# Mutating a nanobody against a plasmid maintenance killer protein

The starting design is a 124-residue nanobody aimed at a plasmid maintenance system killer protein from Oscillatoriales, possibly one domain of it. All structures, and all judgments of whether binding rises, falls or holds, are computed rather than measured.

Target: MALIDNQGIIRQAARNLPDSLRFRFLEALAELETPECFAKKQFPKTNLRRVKGLSPAIYTANIDHRGSWQIHLQYHEGNLFLKRLIIGSQTGEKPESIDLISNLNEF

Starting nanobody: QVQLQESGGGLVQTGGSLRLSCKASGRTSSIAFMAWSRQAPGKQREFVASIFTSDGEAYYSGSVKGRFTVSRDNAKETVYLQMNDLKPEDSAVYYCAAFTLRKGSGPSTVNIYWGRGTQVTVSS

Modelled complex:
Amino acid sequence: MALIDNQGIIRQAARNLPDSLRFRFLEALAELETPECFAKKQFPKTNLRRVKGLSPAIYTANIDHRGSWQIHLQYHEGNLFLKRLIIGSQTGEKPESIDLISNLNEF
Amino acid sequence: QVQLQESGGGLVQTGGSLRLSCKASGRTSSIAFMAWSRQAPGKQREFVASIFTSDGEAYYSGSVKGRFTVSRDNAKETVYLQMNDLKPEDSAVYYCAAFTLRKGSGPSTVNIYWGRGTQVTVSS
Repeated sequence: MALIDNQGIIRQAARNLPDSLRFRFLEALAELETPECFAKKQFPKTNLRRVKGLSPAIYTANIDHRGSWQIHLQYHEGNLFLKRLIIGSQTGEKPESIDLISNLNEF
Repeated sequence: QVQLQESGGGLVQTGGSLRLSCKASGRTSSIAFMAWSRQAPGKQREFVASIFTSDGEAYYSGSVKGRFTVSRDNAKETVYLQMNDLKPEDSAVYYCAAFTLRKGSGPSTVNIYWGRGTQVTVSS
């Protein structure tokens, strides 16, 4: 399992995240490249989860506590690819349907 | 593997300056992005500054912008944090992190390495 950035997501985050989330993004990347988290299927910082019903498999990882800023990842052939940085809306409310809980058994 | 060692911390008066260093050793050629963070007692660790090794593009938290400068000496494989006009609220343990991305052909695998930290104390 490797975490892959072929699309410049790390630089996009460095340019666009608000200050309060810049360190949380670094912690999110650290969790997502930690083999122990995948072996235990425990993701306390990111709440990594699969978006239900999508093919190919898409996962979401929270940057902030409320999940209004997220990383979208694609799982493919044993690797996680950073695909999108979702910049939260102006609302302070919890994210809605994109936080669908899904099965992590692929790991 | 990459190992990081911070240095340059110490005690300084308000308004003073310090320069922190983060020296990388090991398989350093793949380092693409380096960041400074800090943690004061009883607070969460927070972002300070970062720099991309390929073009020197740098980013700063609002609390340090205009006072701190991040730079890199590629020949010494060292990143610096020049801290000017220091304030008591800048007191913290400062940590360096390095993010590796392979360049050229193949996938750009992300790995992250953390330093052990260096203490900065700014007296009133």

Numbering runs sequentially along each chain, without an antibody scheme. The nanobody's CDR2 meets the target helix bearing Ile10, Arg11, Ala14 and Arg15, and its framework covers target Arg22 and Phe23. CDR3 pairs with the target strand from Leu3 to Asp5 and also rests on the helix from Leu26 to Glu33.

Mutations are always in the nanobody. Each mutant is built on and compared with the reference, the best design so far.

## 1. F52L+F99L

Is this mutant worse at binding than the starting design?

Prediction: No, they are comparable, and the reference stays.

In CDR2, Phe52 lies against target Ile10, Arg11 and Ala14, whereas Leu52 meets Arg15. In CDR3, Leu99 trades target Leu26 and Leu29 for Ile10. Nanobody Phe33 settles against Ile10 and Leu26, perhaps compensating for the lost rings.

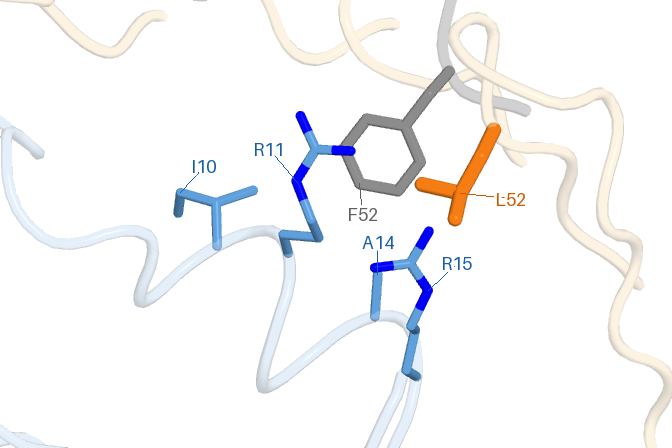
F52L near target Ile10, Arg11, Ala14 and Arg15, with the old side chain gray, the new one orange and target residues blue. The close-ups each come from a single predicted structure, whose polar contacts are dashed; the text follows the consensus of the predictions, so the two can differ.

## 2. F33R+E57W

Would one anticipate this mutant to bind less well?

Prediction: Yes, far weaker binding is anticipated, and it is dropped.

No reliable pose emerges, so only the old contacts offer clues. Phe33 in CDR1 grazes nonpolar target Ile10, Ala14 and Leu26, an unpromising place for a charge. Glu57 in CDR2 forms salt bridges with target Arg11 and Arg15, which tryptophan cannot do.

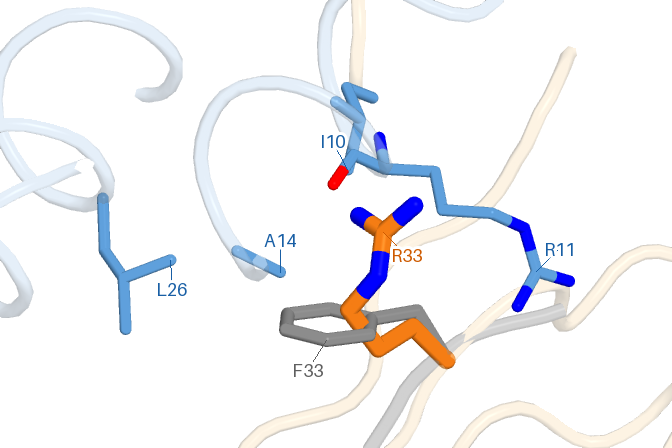
F33R, laid onto the earlier design's pose, near target Ile10, Arg11, Ala14 and Leu26.

## 3. S54T+E57P

Do these mutations tighten or loosen the modelled complex?

Prediction: They loosen it greatly, and neither is kept.

Again the pose is uncertain. Ser54 in the reference hydrogen-bonds to target Arg11, and threonine retains a hydroxyl. Proline removes Glu57's charge and constrains the backbone, making it the likelier cause.

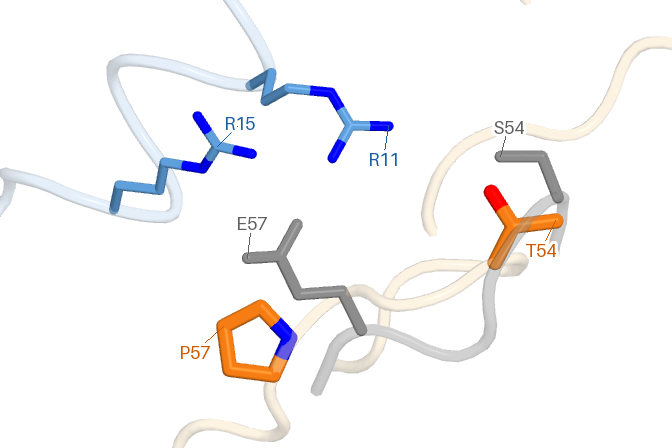
E57P and S54T near target Arg11 and Arg15.

## 4. P107K+T109I+V110I

In which direction does binding move with these CDR3 mutations?

Prediction: Neither way appreciably, so the reference stands.

Lys107 rests on target Ile4 as proline does, and Ile109 turns a glancing contact with target Ala2 into packing. Ile110 keeps the backbone bond to target Leu3 and exchanges Ile4 for Asp5 and Leu82. The strand pairing survives, but the new contacts bring no clear benefit.

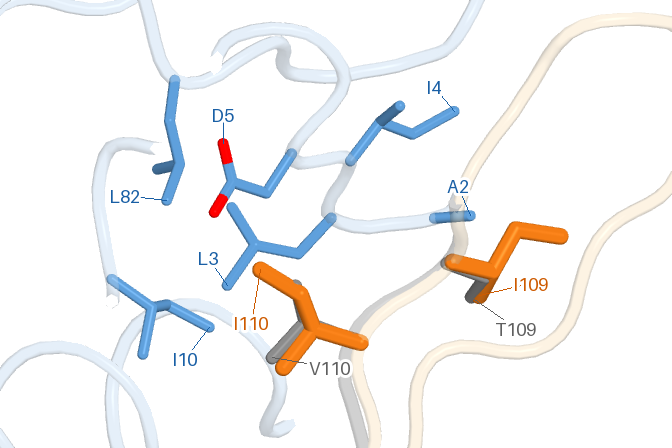
V110I and T109I near target Ala2, Leu3, Ile4, Asp5, Ile10 and Leu82.

## 5. F33V+E57D

Could this pair weaken the interaction?

Prediction: Yes, it likely weakens it severely, and is discarded.

Val33 loses phenylalanine's light touch on the target. Asp57 still pairs with target Arg11 but no longer with Arg15. Reach may matter as well as charge, although Val33 could share the blame.

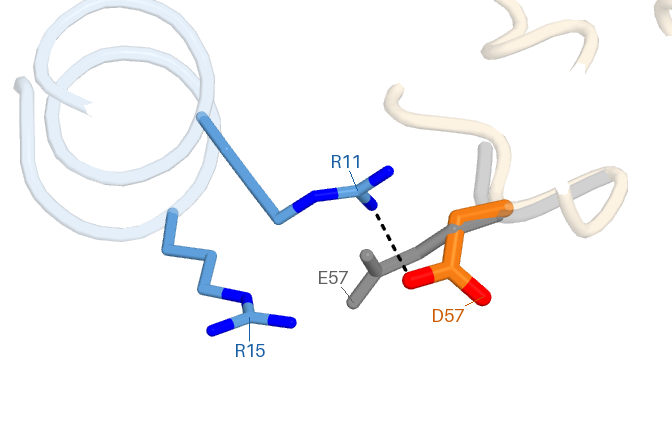
E57D near target Arg11 and Arg15.

## 6. F99V+I112D

Is this mutant a poorer binder than the reference?

Prediction: No, it is about equal, and the reference remains.

Val99 only brushes target Ile10 and Leu26, while framework Trp114 gains contact with Leu26. In CDR3, Asp112 loses target Leu29 and brings a like charge near target Glu33, but keeps the backbone bond to it. The contacts do not explain why this costs so little.

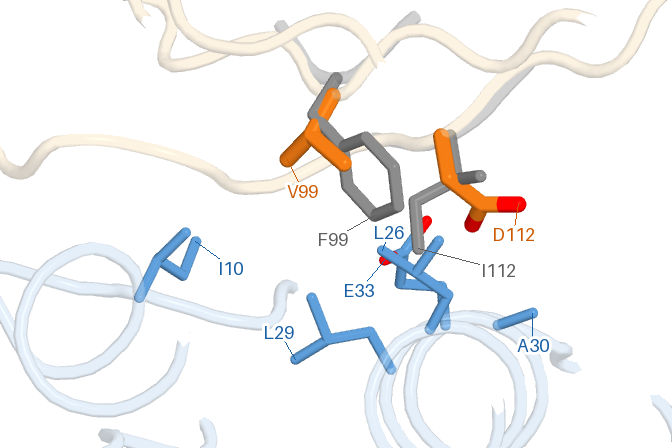
I112D and F99V near target Ile10, Leu26, Leu29, Ala30 and Glu33.

## 7. V110I+I112V

Should one expect weaker binding from this pair?

Prediction: No, better binding is expected, and this becomes the reference.

The longer Ile110 reaches target Asp5 and Leu82, giving up Ile4 but retaining Leu3 and Ile10. Val112 preserves isoleucine's contacts with target Leu29, Ala30 and Glu33. Nanobody Phe33 now packs against target Ile10, and Trp114 against Ala30. The nonpolar surfaces may fit more closely, but neither mutation earns the credit alone.

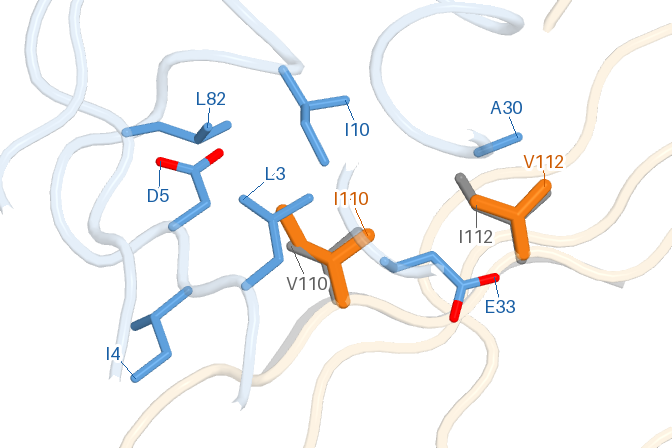
V110I and I112V near target Leu3, Ile4, Asp5, Ile10, Ala30, Glu33 and Leu82.

## 8. F52Q+E57V+P107F

Does the modelled complex become tighter or looser?

Prediction: Much looser, so the mutant is set aside.

Gln52 and Val57 make no lasting contact, forfeiting the packing and salt bridges around target Arg11. Phe107 adds target Asn6 to Ile4, but the pose shifts and framework Ser37 and Arg45 leave target Phe23. CDR2 may be needed to hold the nanobody in place.

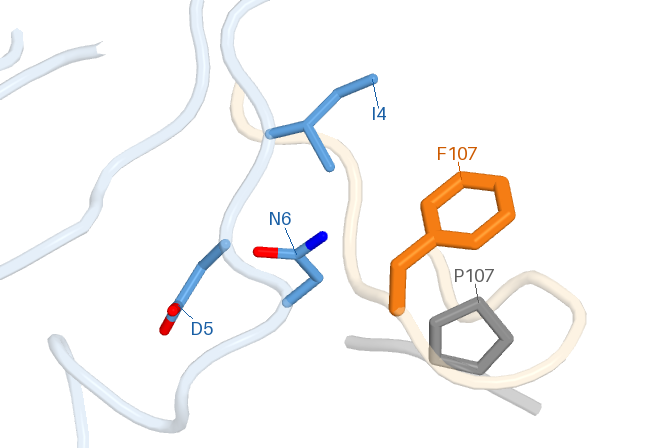
P107F near target Ile4, Asp5 and Asn6, with the old binder laid onto the new pose.

## 9. F99L+P107K+S108N

Which way does binding go with these mutations?

Prediction: Upward; binding improves, and this is the new reference.

Asn108 keeps serine's backbone bonds to target Asp5 and Asn6, and its side-chain amide also bonds to the Asp5 backbone. Lys107 extends from target Ile4 to Phe81. Leu99 moves from target Leu26 and Leu29 to Ile10, joined by nanobody Leu101. F99L and P107K each appear in earlier neutral mutants, which points toward Asn108 without isolating it.

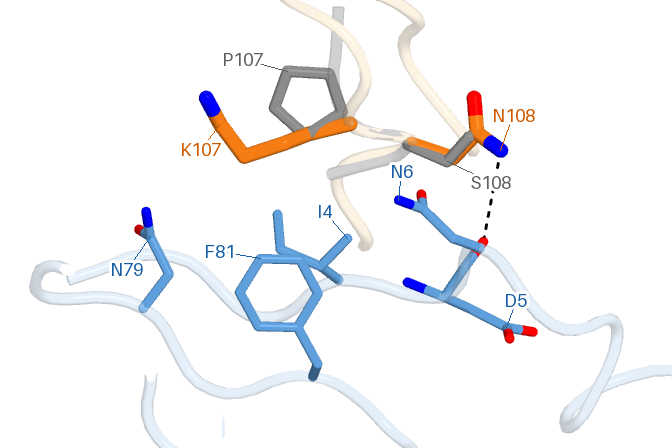
S108N and P107K near target Ile4, Asp5, Asn6, Asn79 and Phe81.

## 10. F52G+G106L

Might these mutations undermine binding?

Prediction: Yes, probably by a large margin; neither is retained.

Leu106 in CDR3 keeps glycine's backbone bond to target Asn6. Gly52 loses the ring's packing on target Ile10, Arg11 and Ala14, while nanobody Ser54, Asp55 and Glu57 all let go of Arg11. Bulk at 52 may help position that arginine.

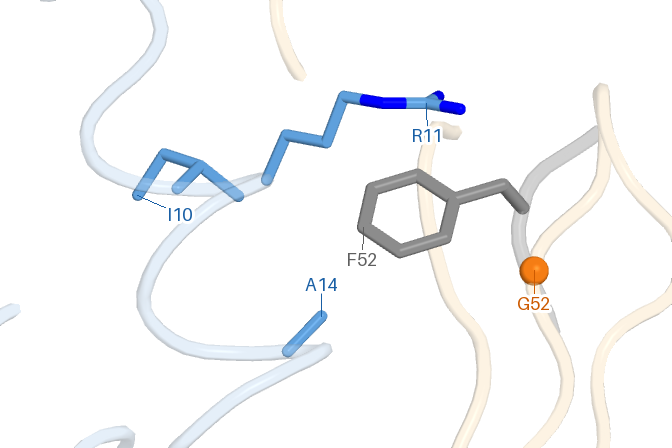
F52G near target Ile10, Arg11 and Ala14.

## 11. L99D+L101Y+N111V

Does this CDR3 mutant bind worse than the reference?

Prediction: Yes, far worse, and it is dropped.

Both leucines pack against target Ile10, whereas Asp99 scarcely touches it and Tyr101 merely grazes target Asp5. Val111 cannot make asparagine's hydrogen bond to target Glu33. A charge beside a nonpolar patch and the missing bond are both plausible costs.

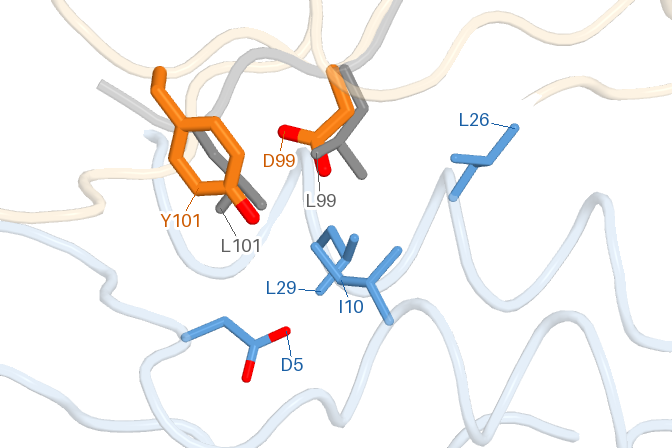
L99D and L101Y near target Asp5, Ile10, Leu26 and Leu29.

## 12. Y59R+L99I+K107R

Would one anticipate a loss of binding here?

Prediction: No, comparable binding is anticipated; the reference is unchanged.

In CDR2, Arg59 replaces tyrosine's packing on target Ala14, Arg15 and Arg22 with a bond to the Ala14 backbone, at the price of a like charge near Arg22. Ile99 adds target Leu26 to Ile10, while Arg107 keeps target Ile4 but loses Phe81. Gains and losses may cancel.

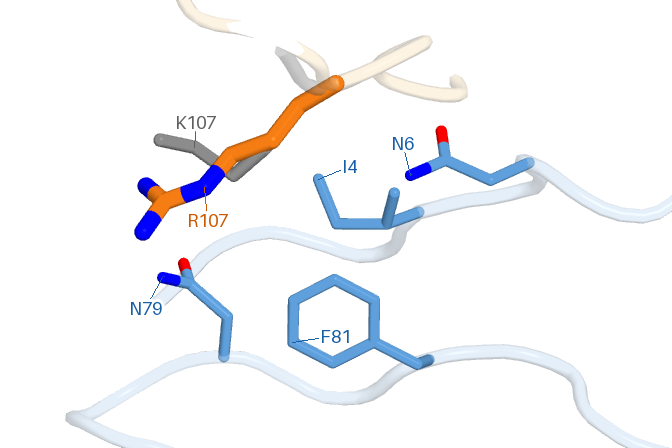
K107R near target Ile4, Asn6, Asn79 and Phe81.

## 13. F33L+M34V+I110V

Do these mutations tighten the modelled complex or loosen it?

Prediction: Neither to any real extent, so they are not adopted.

Leu33 gives up target Leu26 and only skims Ile10. Position 34 makes no lasting contact either way. Val110 loses target Leu82 but regains Ile4 and keeps the Leu3 backbone bond, suggesting that either branched residue serves.

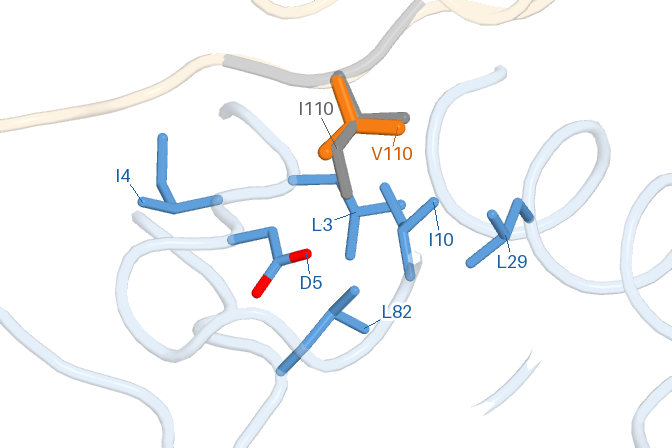
I110V near target Leu3, Ile4, Asp5, Ile10, Leu29 and Leu82.

## 14. F33L+T109I

What is the direction of any change in binding?

Prediction: There is no clear change, and the reference stays.

Leu33 touches target Leu26 more lightly than phenylalanine does, and Ile109 swaps target Ile4 for Ala2. Nanobody Ile110 picks up target Leu29. One nonpolar contact seems to substitute for another.

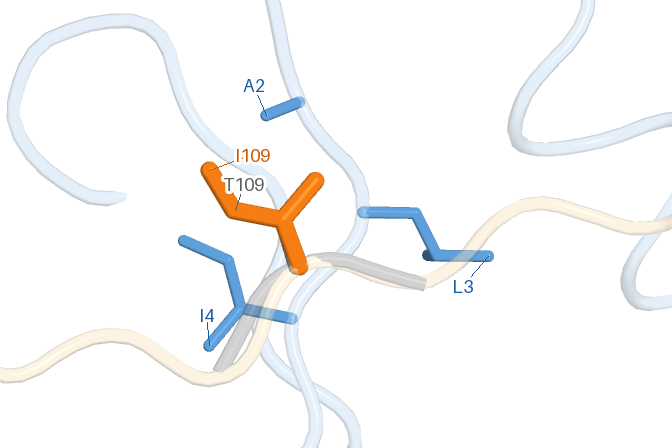
T109I near target Ala2, Leu3 and Ile4.

## 15. S30D+K107L

Could these mutations weaken the interaction?

Prediction: Unlikely; it should stay similar, and the reference holds.

Position 30 in CDR1 has no stable target contact before or after. Leu107 lies against target Ile4 and Phe81 just as lysine does, so lysine probably contributes through its hydrocarbon stem more than its charge.

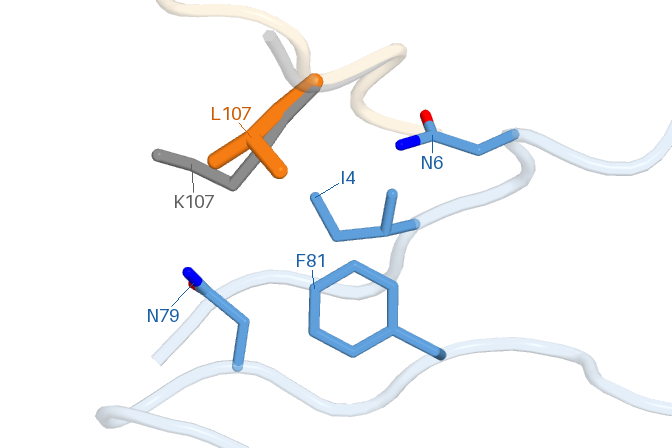
K107L near target Ile4, Asn6, Asn79 and Phe81.

## 16. F52L+D55N+N111L

Is this mutant the weaker binder?

Prediction: Yes, it is weaker and is not kept.

Of phenylalanine's target partners, Leu52 retains only Ala14. Neutral Asn55 loses the salt bridge to target Arg11, and nanobody Glu57 also releases it. Leu111 touches target Glu33 without hydrogen bonding. Since F52L is tolerated in mutant 1, the lost polar contacts are the stronger suspects.

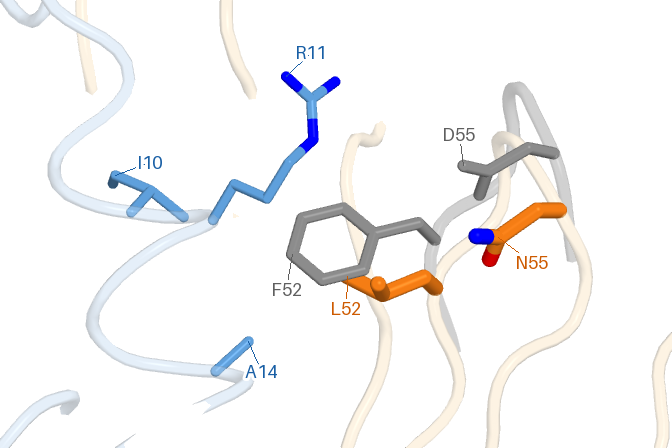
F52L and D55N near target Ile10, Arg11 and Ala14.

## 17. G106L+N111L+V112S

Should one expect these mutations to reduce binding?

Prediction: Yes, weaker binding is expected, and the reference remains.

Leu106 exchanges the backbone bond to target Asn6 for packing on Ile4 and Asn79. Leu111 loses the hydrogen bond to target Glu33. Ser112 supplies a new one but abandons target Leu29 and Ala30. Any of these exchanges could account for the decline.

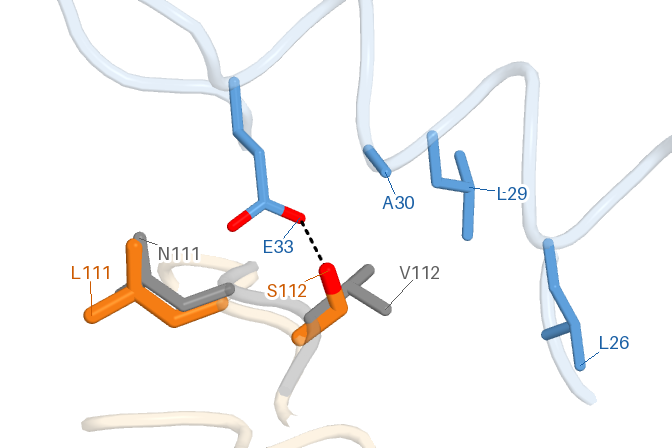
V112S and N111L near target Leu26, Leu29, Ala30 and Glu33.

## 18. L101I+K107Q+N108T

Is the modelled complex tightened or loosened?

Prediction: It is loosened, and the mutant is dropped.

Ile101 withdraws to a faint contact with target Ile10, and Gln107 loses target Phe81. Thr108 keeps the backbone pairing but lacks asparagine's side-chain bond to target Asp5. This undoes much of what mutant 9 adds, which may explain the loss.

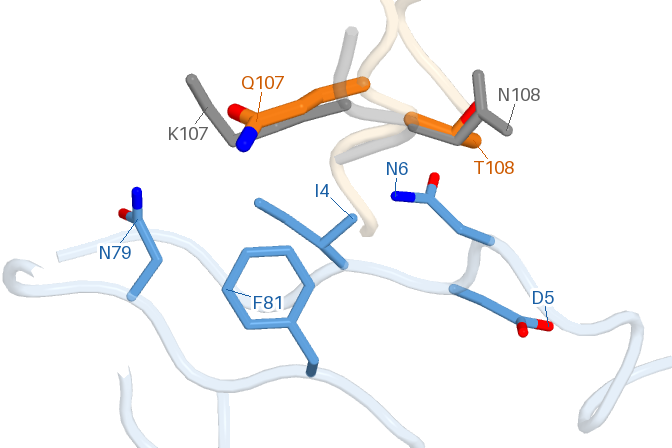
N108T and K107Q near target Ile4, Asp5, Asn6, Asn79 and Phe81.

## The final design

The best design is mutant 9, carrying F99L+P107K+S108N+V110I+I112V. It has a confidently modelled interface and is predicted to bind far better than the starting design.

Final nanobody: QVQLQESGGGLVQTGGSLRLSCKASGRTSSIAFMAWSRQAPGKQREFVASIFTSDGEAYYSGSVKGRFTVSRDNAKETVYLQMNDLKPEDSAVYYCAALTLRKGSGKNTINVYWGRGTQVTVSS

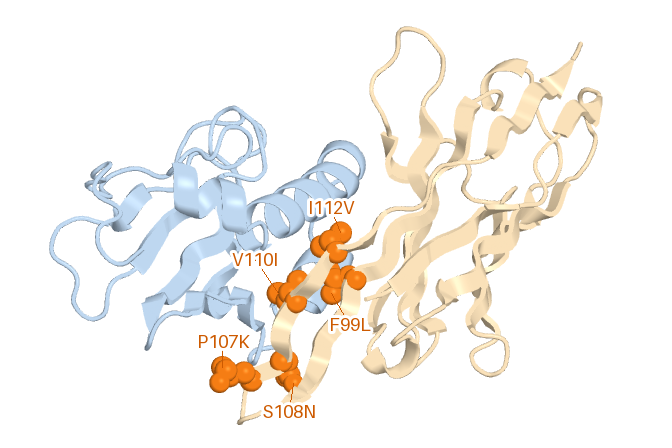
The final complex, with the target pale blue, the binder pale orange and side chains that differ from the start as orange spheres.

## What this target wants

Because mutations always come in groups, preferences at single positions are inferences.

Facing target Arg11 and Arg15, the predictions favor an acidic CDR2 with Asp55 and Glu57, beside a bulky nonpolar residue at 52. Every mutant replacing Glu57, even with aspartate, fares far worse in the models, as do those with glycine or glutamine at 52.

Along the target strand, they favor CDR3 backbone pairing through 108 and 110, with asparagine at 108 and isoleucine or valine at 110. Glycine is preferred at 106, while lysine or leucine at 107 covers target Ile4 and Phe81.

Around target Ile10 and Leu26, they favor nonpolar side chains at 33, 99 and 101, preferably phenylalanine or leucine at 33 and leucine at 101. Arg33 and Asp99 are best avoided.

At the target's Phe23-to-Glu33 helix, the favored design keeps its framework contacts, Val112 against target Leu29 and Ala30, and Asn111 bonded to target Glu33. Every mutant that makes position 111 nonpolar is predicted to bind less well.